Target, a DUF1292 domain-containing protein from Flammeovirga: MKTFKGVSIIDTDGKKKEFIIGAPFLGDESREIEEVYVEDWHQYPLVIVKTSLGEQHFADVAFEMLYEE

Starting design, an 81-residue helical minibinder: SVAEEAAERTKEAARRLKEQAEADPKNKRKLLRAYAAFKTEESFFEHAVEGLPNKRELLREMERFKADLGLDEREEILREN

Computed backbone of the complex, before any changes:
């Protein structure tokens, strides 16, 4: 059984970004990623990354759910 | 001043969302992107005021600002449409 670990996205700048539960948010050691999930807003995904210092919302980005083996 | 900077970023994002909604209300992709930017800054602001003695005043001022721009109504419309 695979365990969910996070999400990767292609942001609007074309760059791949990874959000792994328990890891720093984009390398920022002061913001630990606590939750990651995706909502469907009328056919457009909204990726939500909750950190220790607030939430980041990424609208309409390509994404991939990541799992641990 | 972390809270002051966060408040200013939130207000700017709110203005951009309102401007986008007025300029091109049919472009749901751009509206959702502007909404996501606003919610990101709002969440950071709400965290930045934690522990401050004037937290309630800062939150009320932000809610008044949002109401003056009509953002609560627009959020409902975006979420349901």
């Amino acid at each position: 059984m695979k365990t969910f670990k996070g999400v990767s996205i292609i942001d609007t700048d074309g760059k791949k970004k990874e959000f792994i539960i328990g890891a720093p948010f984009l390398g920022d050691e002061s913001r630990e990623i606590e939750e990651v999930y995706v909502e469907d807003w009328h056919q457009y995904p909204l990726v939500i990354v909750k950190t220790s210092l607030g939430e980041q919302h990424f609208a309409d980005v390509a994404f991939e759910m990541l799992y641990e083996e | 001043s972390v809270a002051e900077e966060a408040a200013e970023r939130t207000k700017e994002a709110a203005r951009r969302l309102k401007e986008q909604a007025e300029a091109d209300p049919k472009n749901k992709r751009k509206l959702l992107r502007a909404y996501a930017a606003f919610k990101t800054e709002e969440s950071f602001f709400e965290h930045a005021v934690e522990g401050l003695p004037n937290k309630r005043e800062l939150l009320r001022e932000m809610e008044r600002f949002k109401a003056d721009l009509g953002l609560d109504e627009r959020e409902e419309i975006l979420r349901e449409n």

The site runs across the target's strand residues Trp41, Tyr44, Glu55, Gln56, His57 and Ala59, with loop residues His42, Leu53, Gly54 and Asp60 at its edges. The binder lays helix 2 along this surface, and its C-terminal end reaches Trp41 and His42. All structures and binding effects here are computed, not measured. Each mutant is built on and compared with the incumbent, the best design so far.

## Mutant 1: Lys39→Met

Binder Lys39, in helix 2, packs against target His57. Methionine is predicted to weaken binding. The mutant has no reliable pose, so whether losing the charge is responsible remains unclear.

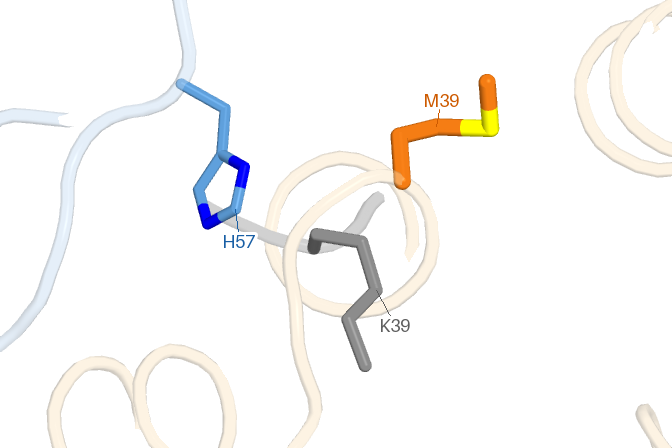
Lys39→Met overlaid on the incumbent's pose near target His57, with the old side chain gray, the new one orange and target residues blue. Dashes in these pictures mark polar contacts in a single prediction; the description keeps to bonds found in a majority of the models.

## Mutant 2: Arg33→Lys

Arg33, also in helix 2, forms a salt bridge with target Asp60. The mutation is predicted to be neutral and is not kept. Lysine gives up the bridge and rests against target Ala59, but its positive charge may still suit the acidic neighborhood.

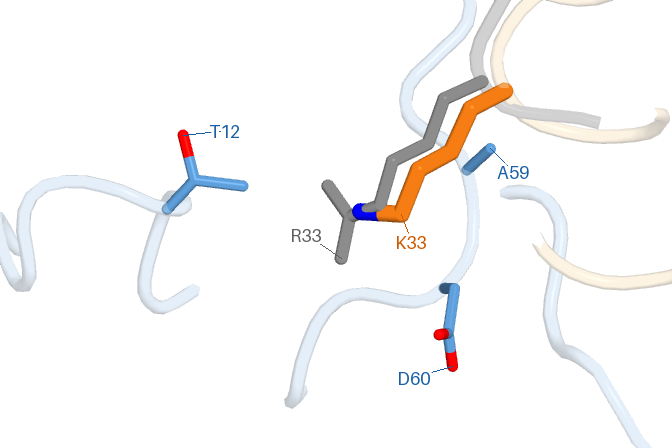
Arg33→Lys with target Thr12, Ala59 and Asp60.

## Mutant 3: Leu32→Lys

From helix 2, Leu32 contacts target Trp41, Tyr44 and Ala59. Lysine here is predicted to be deleterious. No dependable pose emerges, probably because a charged group is costly to bury in this largely aromatic patch.

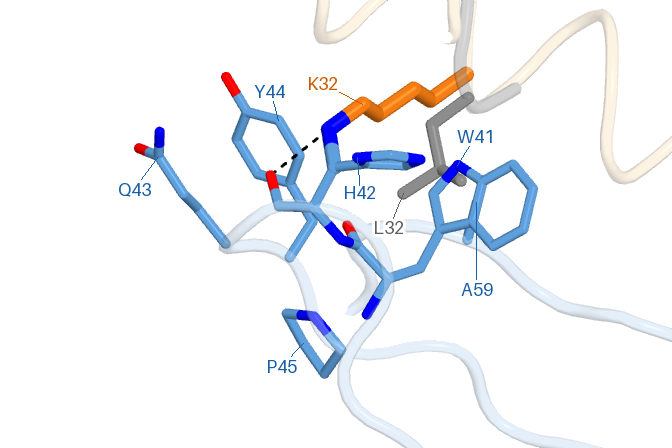
Leu32→Lys with target Trp41, His42, Tyr44, Ala59 and neighbors.

## Mutant 4: Ala36→Gly/Ser43→Gln/Phe44→Gln

Along helix 2, Ala36 packs on target His57, Ser43 hydrogen-bonds to the backbone of target Glu55, and Phe44 grazes target Leu53. Together the mutations are predicted to weaken binding. The binder's placement becomes uncertain. Glycine may loosen the helix and glutamine may be too long at 43, but the effects cannot be separated.

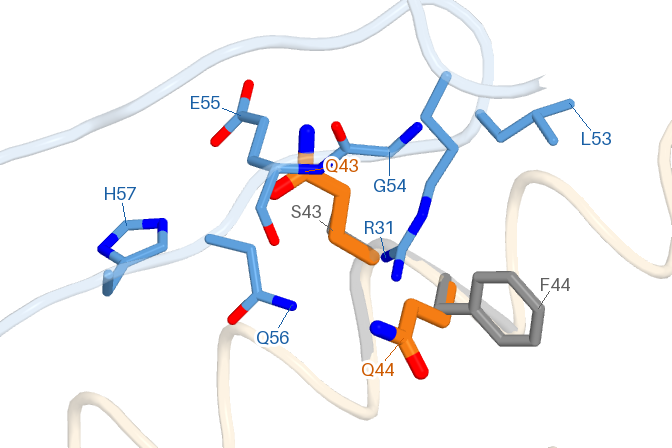
Ser43→Gln/Phe44→Gln overlaid on the incumbent's pose, near target Arg31 and Leu53 through His57.

## Mutant 5: Lys39→Met/Phe44→Tyr/Glu80→Lys

Lys39 lies against target His57, while Phe44 and helix 4's Glu80 only brush target Leu53 and His42, respectively. The combination is predicted to be beneficial and becomes the incumbent.

Met39 spans target Trp41 and His57, binder Tyr44 skims target Arg31 and Leu53, and Lys80 makes no lasting contact. Binder Glu75 gains hydrogen bonds to Trp41 and His42, and Leu32 trades target Ala59 for His42. Methionine alone was unfavorable, so the gain seems to need at least one of the accompanying mutations.

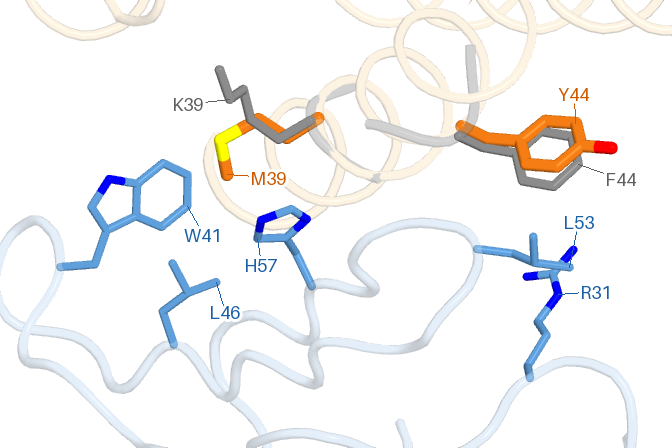
Phe44→Tyr and Lys39→Met with target Arg31, Trp41, Leu46, Leu53 and His57.

## Mutant 6: Arg33→Leu

In the new incumbent, Arg33 pairs with target Asp60 and also packs on target Thr12. Leucine is predicted to weaken binding sharply, and no convincing pose remains. Since lysine was tolerated earlier, a long, positive side chain probably matters more than the exact salt bridge.

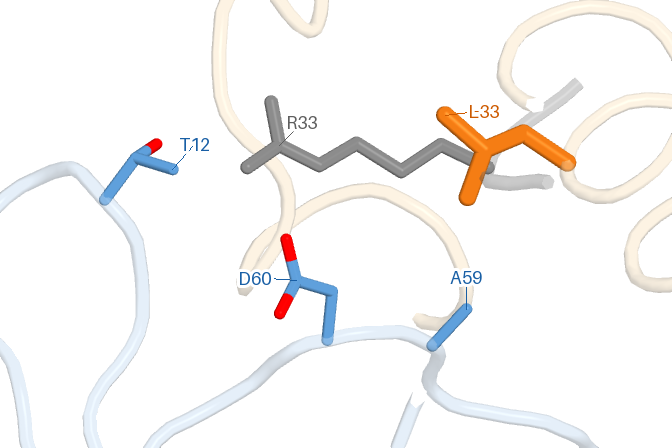
Arg33→Leu with target Thr12, Ala59 and Asp60.

## Mutant 7: Tyr44→Phe

Binder Tyr44 makes only glancing contact with target Arg31 and Leu53. Restoring phenylalanine is predicted to be strongly deleterious. The pose is no longer well defined. This isolates the hydroxyl as important in this background, although the sparse contacts do not explain why.

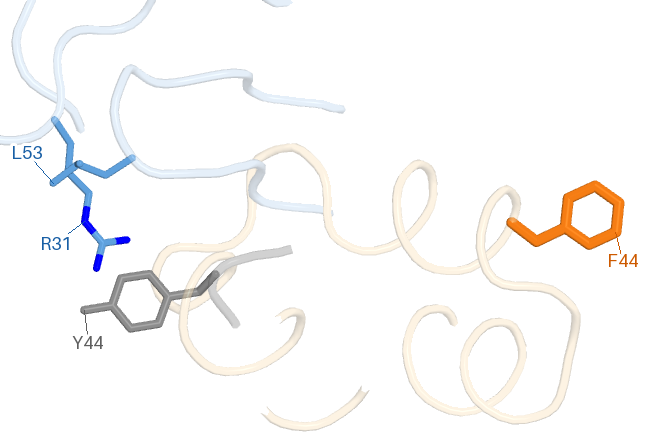
Tyr44→Phe overlaid on the incumbent's pose, near target Arg31 and Leu53.

## Mutant 8: Glu75→His

Glu75, in a binder loop, packs against target Trp41 and His42 and hydrogen-bonds to both. With histidine, predicted binding is much weaker. The complex cannot be modelled with confidence; a shorter, mostly neutral ring probably cannot replace a carboxylate that accepts bonds from both residues.

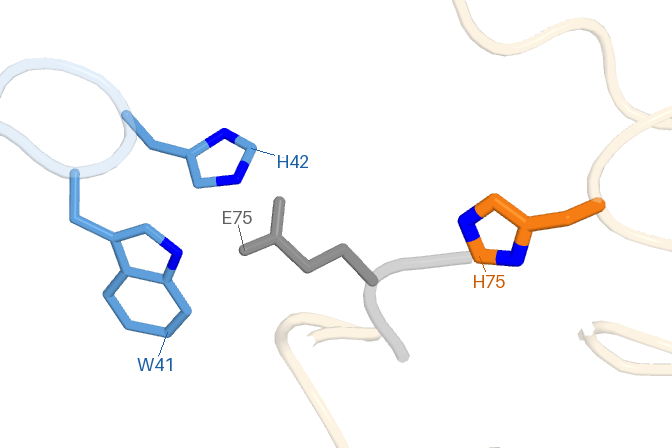
Glu75→His overlaid on the incumbent's pose, near target Trp41 and His42.

## Mutant 9: Met39→Tyr

Met39 contacts the rings of target Trp41 and His57. The change is predicted to be highly deleterious. No reliable pose is found, suggesting that a rigid, bulky ring fits poorly where a flexible chain can adapt.

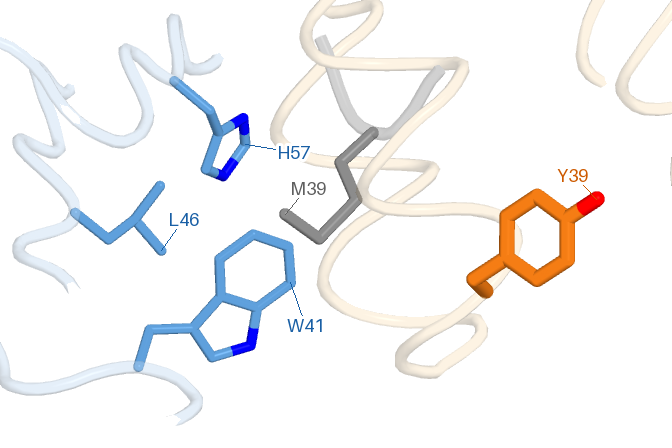
Met39→Tyr overlaid on the incumbent's pose, near target Trp41, Leu46 and His57.

## Mutant 10: Tyr44→Thr

Binder Tyr44 sits at the interface rim, just reaching target Arg31 and Leu53. Threonine is predicted to strengthen binding and is carried forward.

Thr44 lightly touches the same residues plus target Gln56, and binder His47 gains packing on target Gly54. The gain comes even though Glu75 loses both hydrogen bonds and binder Arg9 sits near the like-charged Arg31. Threonine and tyrosine share a hydroxyl that phenylalanine lacks, which may suit this rim, but no hydrogen bond from it is seen.

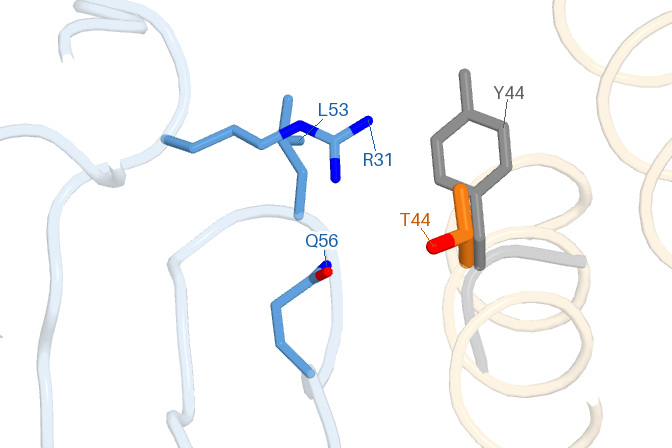
Tyr44→Thr with target Arg31, Leu53 and Gln56.

## Mutant 11: Leu32→Val

Leu32 packs against target Trp41, His42 and Tyr44. Valine is predicted to be beneficial, and this mutant takes over as the incumbent.

Val32 keeps Trp41 and Tyr44 but releases His42. Elsewhere, Arg33 adds packing on target Asp60, Thr40 gains a backbone hydrogen bond to target His57, and Glu75 bonds to Trp41 again, while binder Lys28 loses its hold on target His42 and Tyr44. A smaller side chain that stays hydrophobic may let the helix settle better.

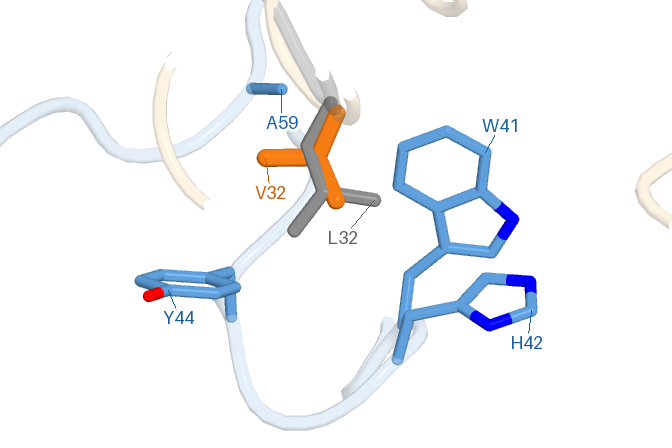
Leu32→Val with target Trp41, His42, Tyr44 and Ala59.

## Mutant 12: Glu75→Asp

Glu75 now hydrogen-bonds to target Trp41 and His42 and packs on Trp41. Shortening it is predicted to weaken binding greatly. Asp75 bonds to and packs on His42 only, so the charge alone seems insufficient without the reach to Trp41.

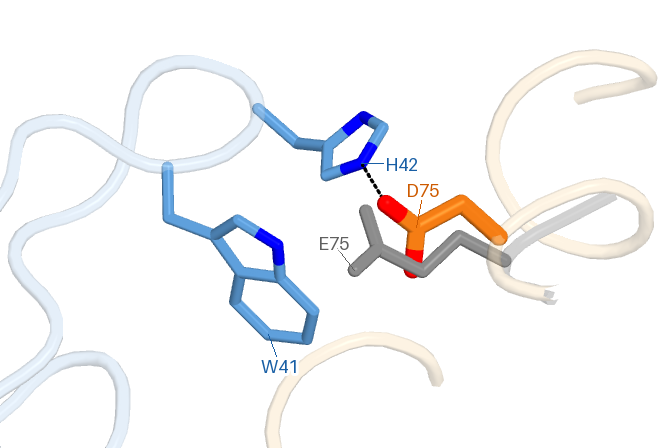
Glu75→Asp with target Trp41 and His42.

## Mutant 13: Arg33→Ala/Met39→Phe/His47→Arg

Arg33 engages target Thr12 and Asp60, Met39 touches target Trp41 and His57, and His47, further along helix 2, covers target Leu53 and Gly54. The set is predicted to be strongly deleterious and yields no trustworthy pose. Losing the charge at 33 and adding a ring at 39 both echo earlier losses, but neither can be singled out, and Arg47's effect is unknown.

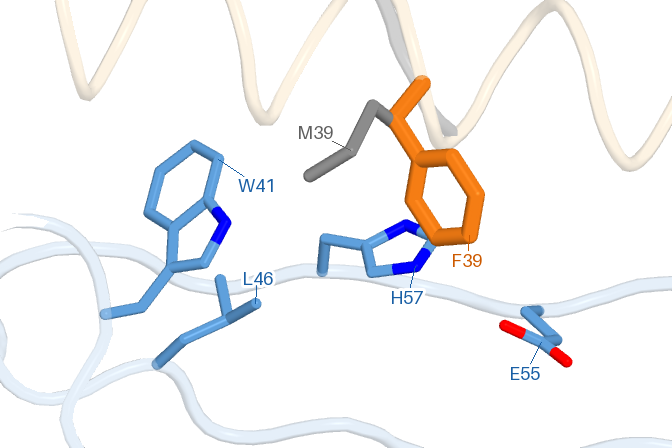
Met39→Phe overlaid on the incumbent's pose, near target Trp41, Leu46, Glu55 and His57.

## Mutant 14: Lys28→Arg/Arg29→Val/Arg33→Tyr

In helix 2, Lys28 grazes target His42 and Tyr44. Arg29 packs on target Tyr44, Arg33 on target Thr12, and both form salt bridges with target Asp60. Predicted binding falls steeply with these mutations. The pose is unresolved; removing both partners of Asp60 is a plausible cause, though no mutation is isolated.

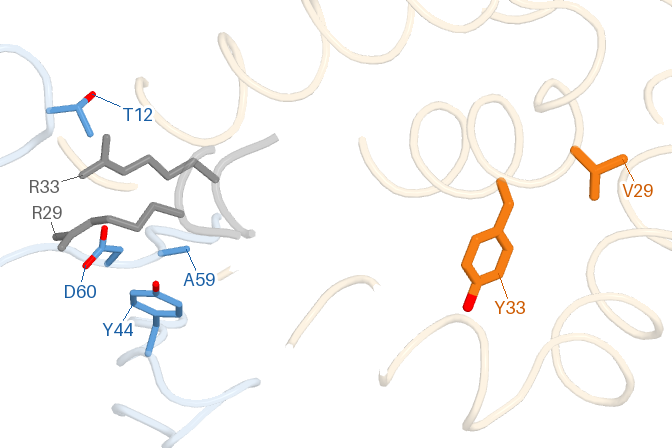
Arg33→Tyr and Arg29→Val overlaid on the incumbent's pose, near target Thr12, Tyr44, Ala59 and Asp60.

## Mutant 15: Ser43→Leu

Ser43 sits against target Glu55 and hydrogen-bonds to its backbone. Leucine is predicted to be very deleterious, leaving no credible pose. It cannot make that bond and, like the glutamine tried earlier, may be too large for so close an approach.

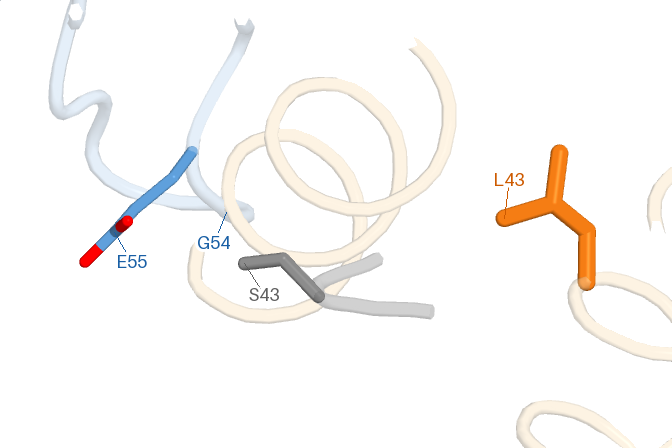
Ser43→Leu overlaid on the incumbent's pose, near target Gly54 and Glu55.

## Mutant 16: Glu75→Gln

Glu75 links target Trp41 and His42 through hydrogen bonds. Its neutral counterpart is predicted to weaken binding severely. Gln75 holds no steady contact, Thr40 loses its backbone bond to target His57, and binder Leu78 leaves Trp41. Together with histidine and aspartate, this suggests that both length and negative charge matter.

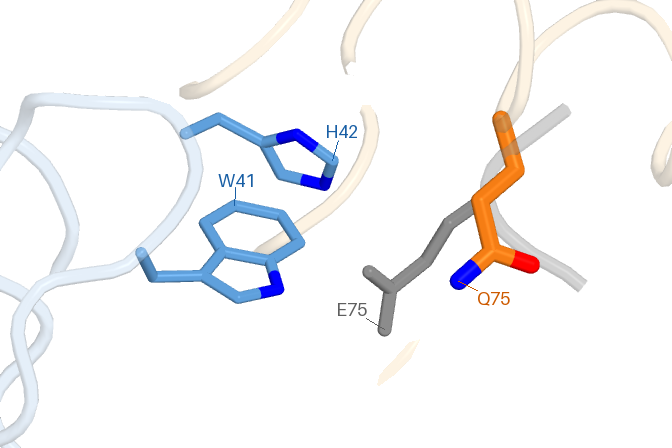
Glu75→Gln with target Trp41 and His42.

## The final design and what the target favors

The best design is mutant 11, which differs from the start by Leu32→Val/Lys39→Met/Phe44→Thr/Glu80→Lys. It is predicted to bind far better than the starting design, with a confidently modelled interface.

Final sequence: SVAEEAAERTKEAARRLKEQAEADPKNKRKLVRAYAAFMTEESTFEHAVEGLPNKRELLREMERFKADLGLDEREEILRKN

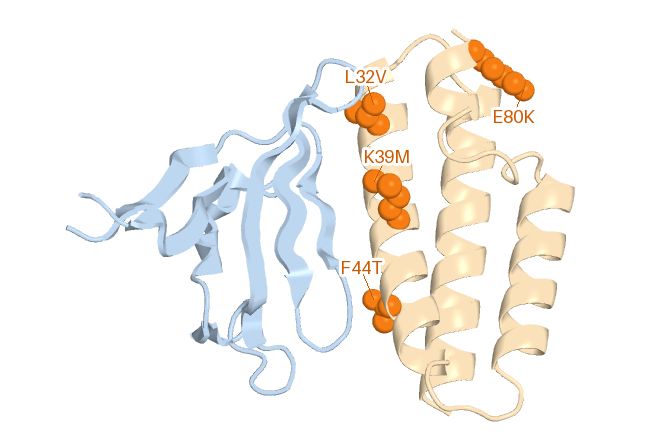
The final complex, with the target pale blue, the binder pale orange and side chains that differ from the start as orange spheres.

The predictions favor surrounding target Trp41 with binder Val32, Tyr35, Met39 and Leu78. Position 32 does best with a compact hydrophobe, and 39 with flexible methionine, though its benefit appears only alongside other mutations. Glutamate at binder 75 has the length and charge to reach both Trp41 and His42.

Along the target's strand, Ala36 packs on His57, Thr40 hydrogen-bonds to it, and small, polar Ser43 bonds to the Glu55 backbone. His47 covers target Leu53 and Gly54, and the neighboring position 44 does best with threonine. Target Asp60 is met by positive side chains at binder 29 and 33, with lysine tolerated at 33 in the starting design.

The predictions argue against lysine at 32, uncharged residues at 33, aromatic rings at 39, bulk at 43, phenylalanine at 44, and shortening or neutralizing Glu75.